A phenylalanine on one of the target's helices sits at the center of this binding site, offering a binder both an aromatic ring to lean on and backbone atoms to hydrogen-bond with. The target is a gene transfer agent family protein from Alphaproteobacteria, and the binder is a nanobody of 113 residues.

Target sequence: MQPEAPSHRQFFGDRERAFSLPPELIVELERITGAGIGGLCRRLFSGDFHHREIIETIRLGLIGGGENPEPAAALIAAYAANRPLAETYPLAVAILETAWFGQSQEQANG

Starting nanobody: QVQLQESGGGLVQPGGSLRLSCAASGTIVSLTIMGWYRQAPGKERELVASIFESGRTFYAESVEGRFTISRDNVKNTLYLQMNSLKPEDTAMYYCRDQVHNSWGQGTQVTVSS

The predicted pose of the binder on its target:
Amino acid sequence: MQPEAPSHRQFFGDRERAFSLPPELIVELERITGAGIGGLCRRLFSGDFHHREIIETIRLGLIGGGENPEPAAALIAAYAANRPLAETYPLAVAILETAWFGQSQEQANG
Amino acid sequence: QVQLQESGGGLVQPGGSLRLSCAASGTIVSLTIMGWYRQAPGKERELVASIFESGRTFYAESVEGRFTISRDNVKNTLYLQMNSLKPEDTAMYYCRDQVHNSWGQGTQVTVSS
């Protein structure tokens, strides 16, 4: 019996959306970025990142949260790819934080 | 304009304790990712601890169990409680708003007998 993968919920673009990184999407994130998930998380938690790491974390988070790949790519193009890092970086951290620690009580209740 | 002001550094003996403070303006410490970093002579600046928007914390292995990052939302202030200090903790300590990439000017911590 497996619980649902932990999920972060946040307003993104035009509505509230779920972001989740189940194991198969963690592996895909590692493949795309060339970084192991442990090192990637530690770097992003410390403010050390490449732009692609932020973008792919958000995109794969959307897919794990229930978006199909084509709509997820469209959401990235519309609401993330050209936005200030002050908007996108905290979201990537929240997604990785949720994968690292599990879903917070605030997010689970809401 | 984000402004961060550290205080609380000083000279302390091994095994001692210090509490660093970082008063913030131009940002709300509970609505961003705040961090403490340090730089020892001849070394690169390194993360000591972060506190996320959620309130969860992350620590460097070298300080886990000895240091505690926290924040006071009423005073809009970030803290670093440092216990069981060792000579290798000697460094300039910096407060950072990680989202806006804003740094304080630092406060010196020196641990020597």

All structures here are computed rather than measured, so read every effect on binding as a prediction. Residues are numbered sequentially along each chain, without an antibody numbering scheme.

That central residue is target Phe45. The starting nanobody meets it and the nearby surface with its three binding loops, CDR1, CDR2 and CDR3, while framework residues Tyr37 and Leu47 touch target Ser46. Each design below is built from the working design, the best one so far, and compared with it.

## Design 1: positions 50, 52 and 56

The CDR2 replacements p.Ser50Asp, p.Phe52Val and p.Arg56His together make the nanobody much less likely to bind, by the model. Originally, binder Ser50 hydrogen-bonds to the backbone of target Phe45, and binder Phe52 rests against target Phe45, Glu97 and Phe101. Binder Arg56 lies along target Glu97 and Phe101 and bonds to the backbone of Gly102.

The variant has no reliable placement on the target. A new negative charge and smaller side chains could each contribute, but their effects cannot be separated here.

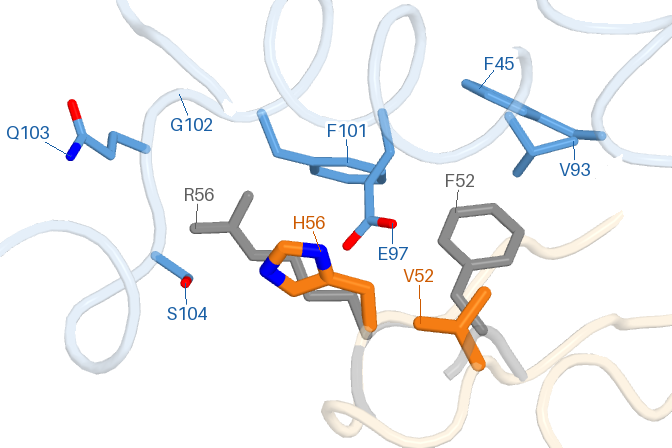
Replacements p.Arg56His and p.Phe52Val are laid onto the earlier pose near target Phe45, Glu97 and Phe101, with old side chains gray, new ones orange and target residues blue. Each close-up shows one of several predicted models, with close polar atoms joined by dashes; the description keeps to bonds found in a majority of the models.

## Design 2: position 50

On its own, p.Ser50Gly is predicted to diminish binding sharply. Glycine lacks the hydroxyl that serine can offer to the backbone of target Phe45, and no convincing complex emerges. The missing hydrogen bond is a plausible cause, although glycine's flexibility may also loosen the start of CDR2.

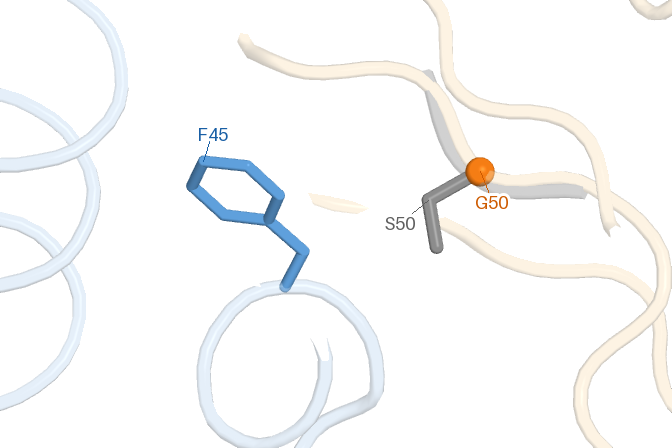
Replacement p.Ser50Gly is overlaid on the earlier pose beside target Phe45.

## Design 3: position 56

With p.Arg56Ile, the nanobody is predicted to bind far more weakly. Arginine can do two jobs, laying its long stem against target Glu97 and Phe101 while its polar tip reaches the backbone of Gly102. Isoleucine is shorter and has no hydrogen-bonding group on its side chain, which may be why the model cannot settle on a bound arrangement.

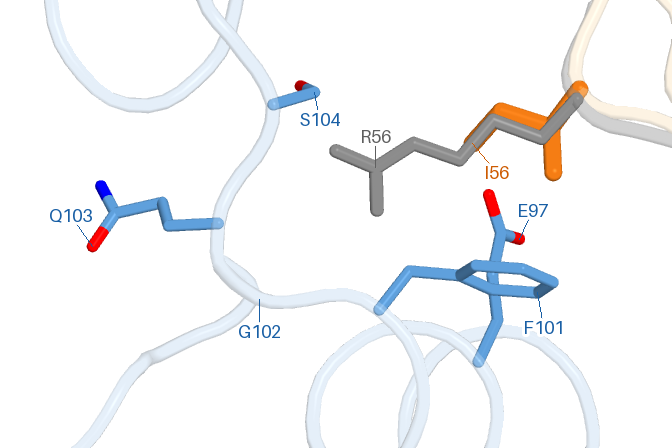
Replacement p.Arg56Ile is set on the earlier pose near target Glu97, Phe101 and Gly102.

## Design 4: positions 50, 52 and 58

Combining p.Ser50Arg, p.Phe52Leu and p.Phe58Leu gives a design that is much less likely to bind, by the model. In the working design, both binder rings touch target Phe45, and Phe58 also meets target Arg42 and Trp100. The variant trades those rings for leucines and puts a long, charged residue where a small serine fits. Its placement is uncertain, and either crowding or lost packing could be responsible.

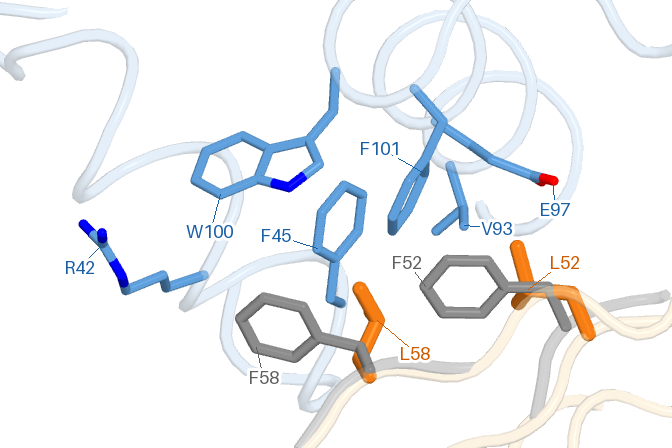
Replacements p.Phe52Leu and p.Phe58Leu are superimposed on the earlier pose among target Arg42, Phe45, Trp100 and Phe101.

## Design 5: position 96

The CDR3 replacement p.Arg96Lys is predicted to boost binding. Binder Arg96 hydrogen-bonds to the backbone of target Ser46, whereas lysine keeps the positive charge but makes no lasting contact. The contacts do not explain the gain, though they suggest that this particular bond is dispensable. Lys96 joins the working design.

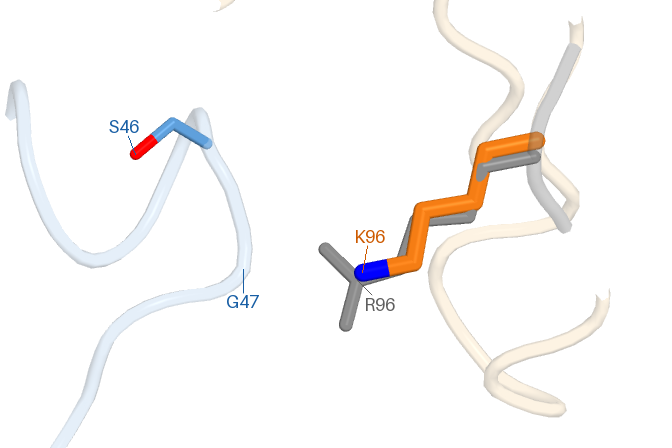
Replacement p.Arg96Lys appears beside target Ser46 and Gly47.

## Design 6: position 55

Adding a ring to CDR2 with p.Gly55Phe yields a nanobody predicted to bind more weakly. Neither residue holds a steady contact with the target. Elsewhere, binder Ile33 gains packing against target Pro90, and binder Gln98 gains a hydrogen bond to the backbone of target Gly47, so added contacts are no guarantee of a better design. Perhaps the loop prefers a backbone shape that comes easily to glycine, which stays.

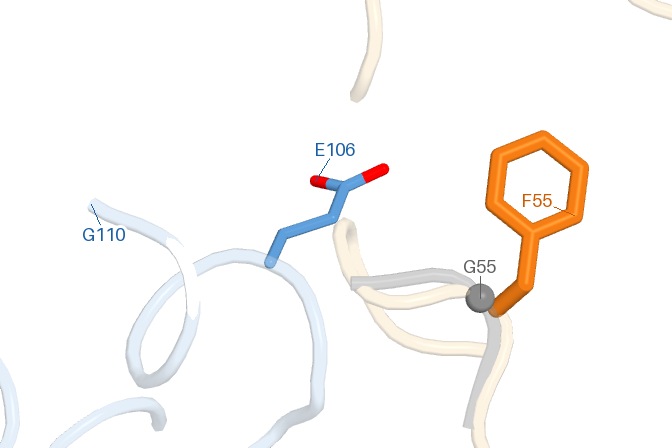
Replacement p.Gly55Phe is drawn with target Glu106 and Gly110.

## Design 7: position 28

In CDR1, p.Ile28Thr makes the design more likely to bind, by the model. Position 28 has no persistent contact with the target before or after, so any benefit is probably indirect. Threonine keeps isoleucine's branched shape while being smaller and more polar, which could suit a spot facing water. Thr28 is carried forward alongside Lys96.

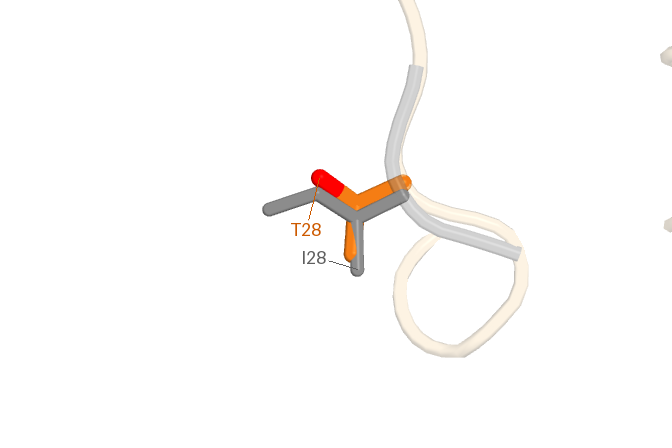
Replacement p.Ile28Thr is shown with no target residue close enough to draw.

## Design 8: position 32

Predicted binding is about the same after p.Thr32Ser. This CDR1 replacement removes a methyl group and keeps the hydroxyl, and neither side chain engages the target consistently. The methyl seems to matter little, and the working design retains Thr32.

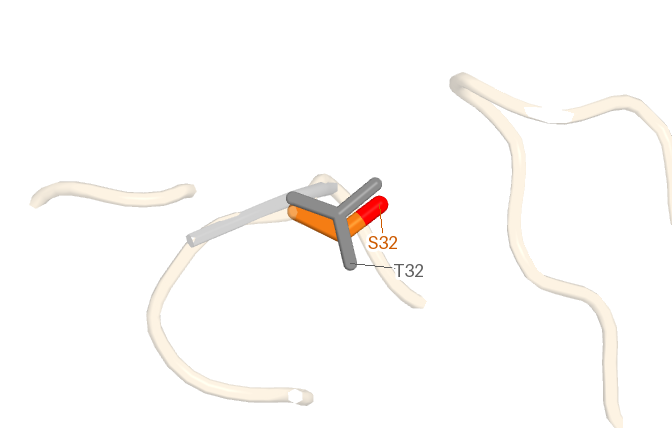
Replacement p.Thr32Ser is seen close up, with no target residue within drawing range.

## Design 9: positions 50, 52 and 54

Together, p.Ser50Gly, p.Phe52Asn and p.Ser54Tyr are predicted to diminish binding greatly. The variant gives up the serine that bonds to target Phe45, the serine that bonds to target Glu97, and the Phe52 ring, which in the working design now also touches target Val93. No dependable pose results. Glycine at 50 is already costly alone in design 2, so this says little about the other replacements.

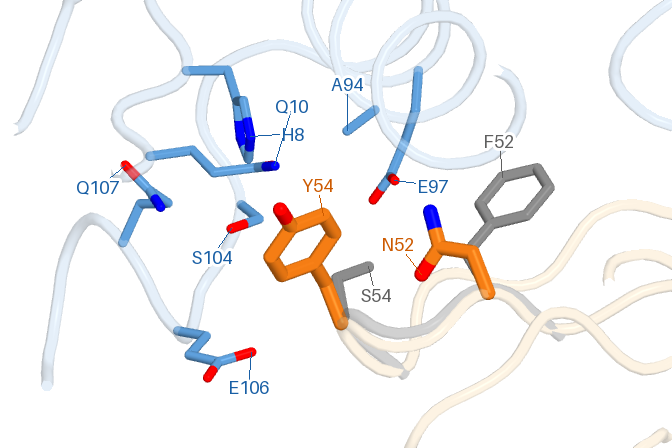
Replacements p.Phe52Asn and p.Ser54Tyr are laid onto the earlier pose near target Ala94, Glu97 and Ser104.

## Design 10: position 52

A nanobody carrying p.Phe52Ile is far less likely to bind, by the model. Binder Phe52 spans target Phe45, Val93, Glu97 and Phe101, while the isoleucine variant cannot be placed with confidence. Both side chains are hydrophobic, so oiliness alone appears insufficient. A broad, flat ring probably fits the target's own aromatic residues better.

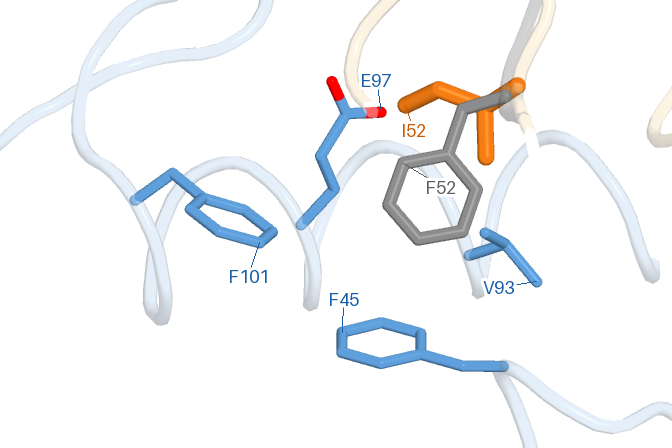
Replacement p.Phe52Ile is overlaid on the earlier pose amid target Phe45, Val93, Glu97 and Phe101.

## Design 11: position 58

Made alone, p.Phe58Leu is predicted to diminish binding severely. The original CDR2 ring lies against target Arg42, Phe45 and Trp100, and with leucine the model finds no trustworthy pose. Aromatic rings pair well with other rings and with arginine's flat, charged end. Leucine may lack both the surface and the chemistry for this patch.

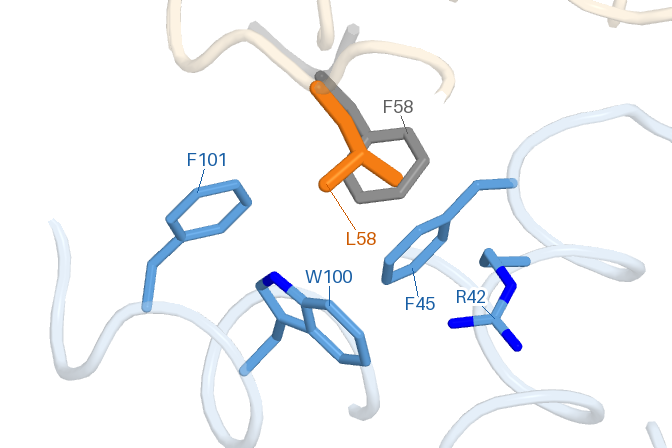
Replacement p.Phe58Leu is shown with target Arg42, Phe45, Trp100 and Phe101.

## Design 12: position 99

After p.Val99Leu in CDR3, the design is predicted to bind much more weakly. Binder Val99 nestles against target Ala86, Tyr89 and Pro90 on the face of a helix. Leucine adds just one carbon and moves the branch outward, yet the complex becomes uncertain. This suggests a close fit with little room for a different shape.

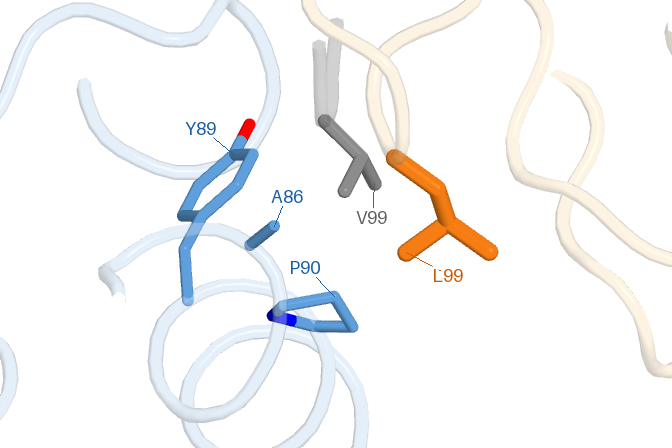
Replacement p.Val99Leu appears by target Ala86, Tyr89 and Pro90.

## Design 13: position 52

The single replacement p.Phe52Leu leaves the nanobody much less likely to bind, by the model. Here there is a pose to inspect: leucine still touches target Phe45, Val93 and Glu97, but no longer reaches Phe101.

Its neighbors change too. Binder Arg56 gains a salt bridge with target Glu97 but loses its bond to the Gly102 backbone and the contact it has with Ser104 in the working design. Binder Phe58 picks up target Phe101 and lets go of Arg42. Taken with the isoleucine result, this suggests that the ring at 52 both covers its own patch and helps position the rest of CDR2.

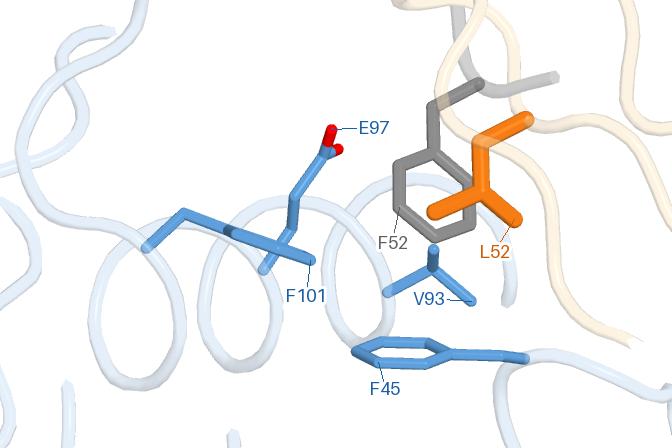
Replacement p.Phe52Leu is drawn among target Phe45, Val93, Glu97 and Phe101.

## Design 14: positions 53, 54 and 100

With p.Glu53Ser and p.Ser54Tyr in CDR2 and p.His100Leu in CDR3, the nanobody is predicted to bind far more weakly. Beforehand, binder Glu53 only grazes target Pro90, binder His100 has no stable contact, and binder Ser54 hydrogen-bonds to target Glu97. The variant has no well-defined placement. Bulky tyrosine at 54, shared with design 9, is a reasonable suspect, but neither design isolates it.

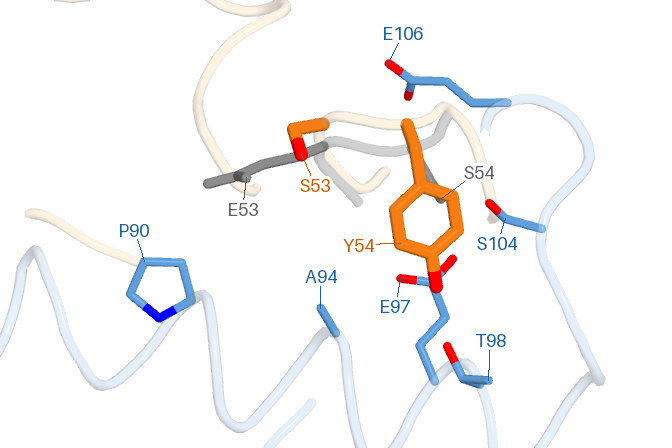
Replacements p.Ser54Tyr and p.Glu53Ser are set on the earlier pose near target Pro90, Ala94 and Glu97.

## Design 15: position 33

Enlarging a CDR1 side chain through p.Ile33Trp is predicted to diminish binding steeply. Binder Ile33 sits against target Tyr89 and Val93, about a helical turn apart. Tryptophan's double ring may be too large for that space, which would account for the lack of a credible bound arrangement.

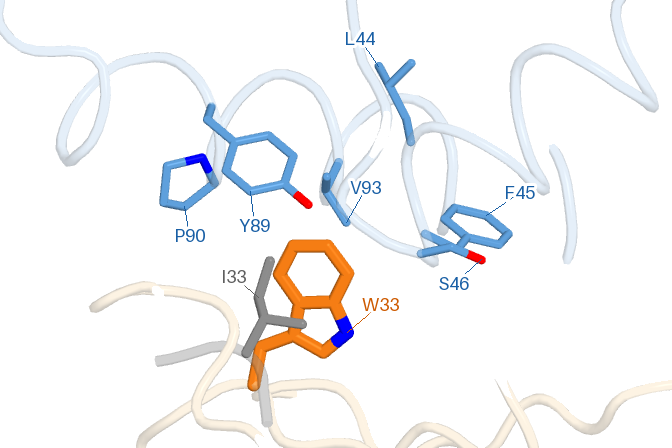
Replacement p.Ile33Trp is shown near target Phe45, Tyr89, Pro90 and Val93.

## Design 16: positions 31, 96 and 98

This design combines p.Leu31Ser in CDR1 with p.Lys96Arg and p.Gln98Leu in CDR3, and it is predicted to bind more tightly. Position 31 makes no regular target contact in either form. Restoring Arg96 brings back its hydrogen bond to the backbone of target Ser46. At 98, glutamine's bonds to target Tyr89 and the Phe45 backbone give way to leucine packing against Ser46.

Burying a nonpolar side chain avoids the cost of stripping water from an amide, so that trade could be favorable. Still, no single replacement can take the credit, and arginine at 96 fares worse than lysine when compared alone in design 5. All three enter the working design.

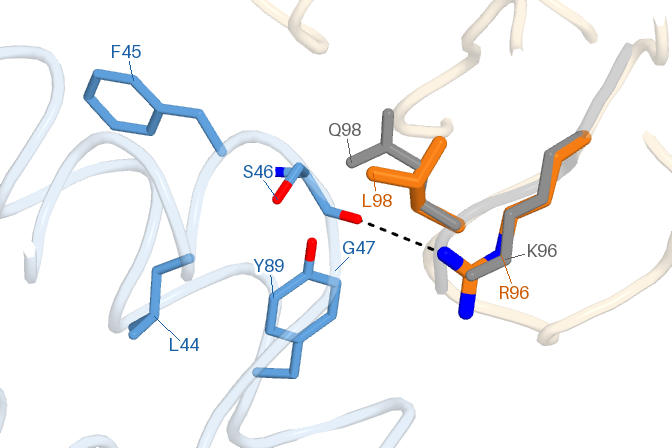
Replacements p.Gln98Leu and p.Lys96Arg appear with target Phe45, Ser46, Gly47 and Tyr89.

## Design 17: serine at 98

By the model, p.Leu98Ser makes the nanobody far less likely to bind. Serine forms a hydrogen bond to target Tyr89, but the packing against target Ser46 disappears, and binder Ile33 loses its contact with target Pro90. Since the larger glutamine and leucine both serve in working designs, filling this space may matter more than making that bond.

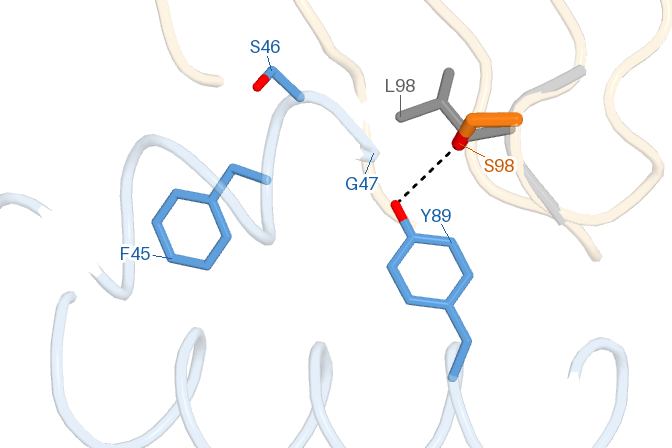
Replacement p.Leu98Ser is drawn beside target Phe45, Ser46, Gly47 and Tyr89.

## Design 18: arginine at 98

The p.Leu98Arg variant is predicted to bind much more weakly. Where leucine rests on target Ser46, arginine brings extra length and a positive charge close to binder Arg96, and the model offers no firm placement. Crowding or repulsion could be at work. Across the residues tried here, a medium-sized, uncharged side chain seems to fit best.

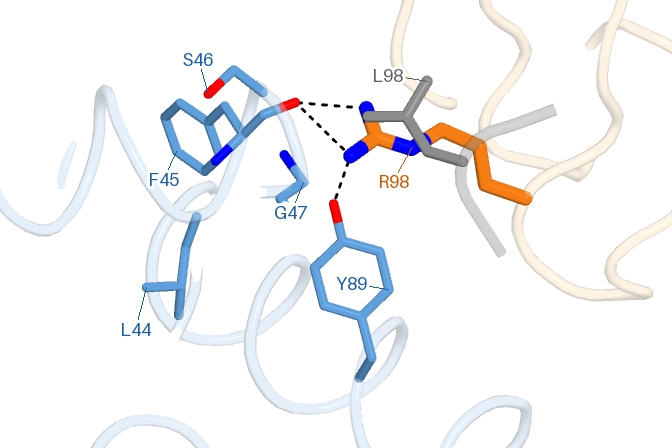
Replacement p.Leu98Arg is shown near target Leu44, Phe45, Ser46 and Tyr89.

## What this target wants

The best design overall is design 16, which is predicted to bind far more tightly than the starting nanobody and has a confidently modeled interface. It differs from the start by p.Ile28Thr, p.Leu31Ser and p.Gln98Leu, with position 96 back at arginine.

Final nanobody: QVQLQESGGGLVQPGGSLRLSCAASGTTVSSTIMGWYRQAPGKERELVASIFESGRTFYAESVEGRFTISRDNVKNTLYLQMNSLKPEDTAMYYCRDLVHNSWGQGTQVTVSS

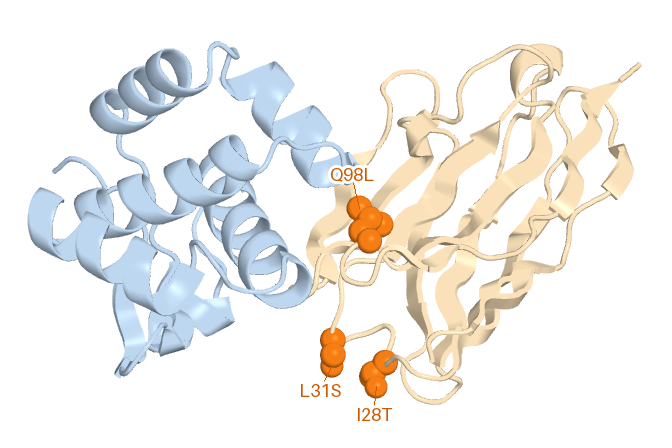
The whole final complex shows the target in pale blue and the binder in pale orange, with orange spheres for the side chains changed by p.Ile28Thr, p.Leu31Ser and p.Gln98Leu.

The predictions favor an aromatic grip around target Phe45, with binder Phe52 reaching toward target Phe101 and binder Phe58 toward target Arg42 and Trp100. Around those rings, they favor a small hydrogen-bonding serine at binder position 50 and a long arginine at 56, which in the final model reaches the backbone of target Gly102 and Gln103. Binder Ser54 bonds to target Glu97, though its importance is never tested alone.

Along the target helix running through Ala86, Tyr89, Pro90 and Val93, the model prefers the binder's compact, branched Ile33 and Val99. Target Ser46 is met by binder Tyr37, Leu47, Arg96 and Leu98. Lysine is also accommodated at 96, while 98 appears to want moderate size and no charge. Away from the contacts, threonine is favored over isoleucine at binder position 28, and glycine over phenylalanine at 55.

The replacements to avoid, by these predictions, are aliphatic stand-ins for the binder's rings at 52 and 58, glycine at 50, isoleucine at 56, extra bulk at 33 or 99, and either a very small or a long, charged side chain at 98.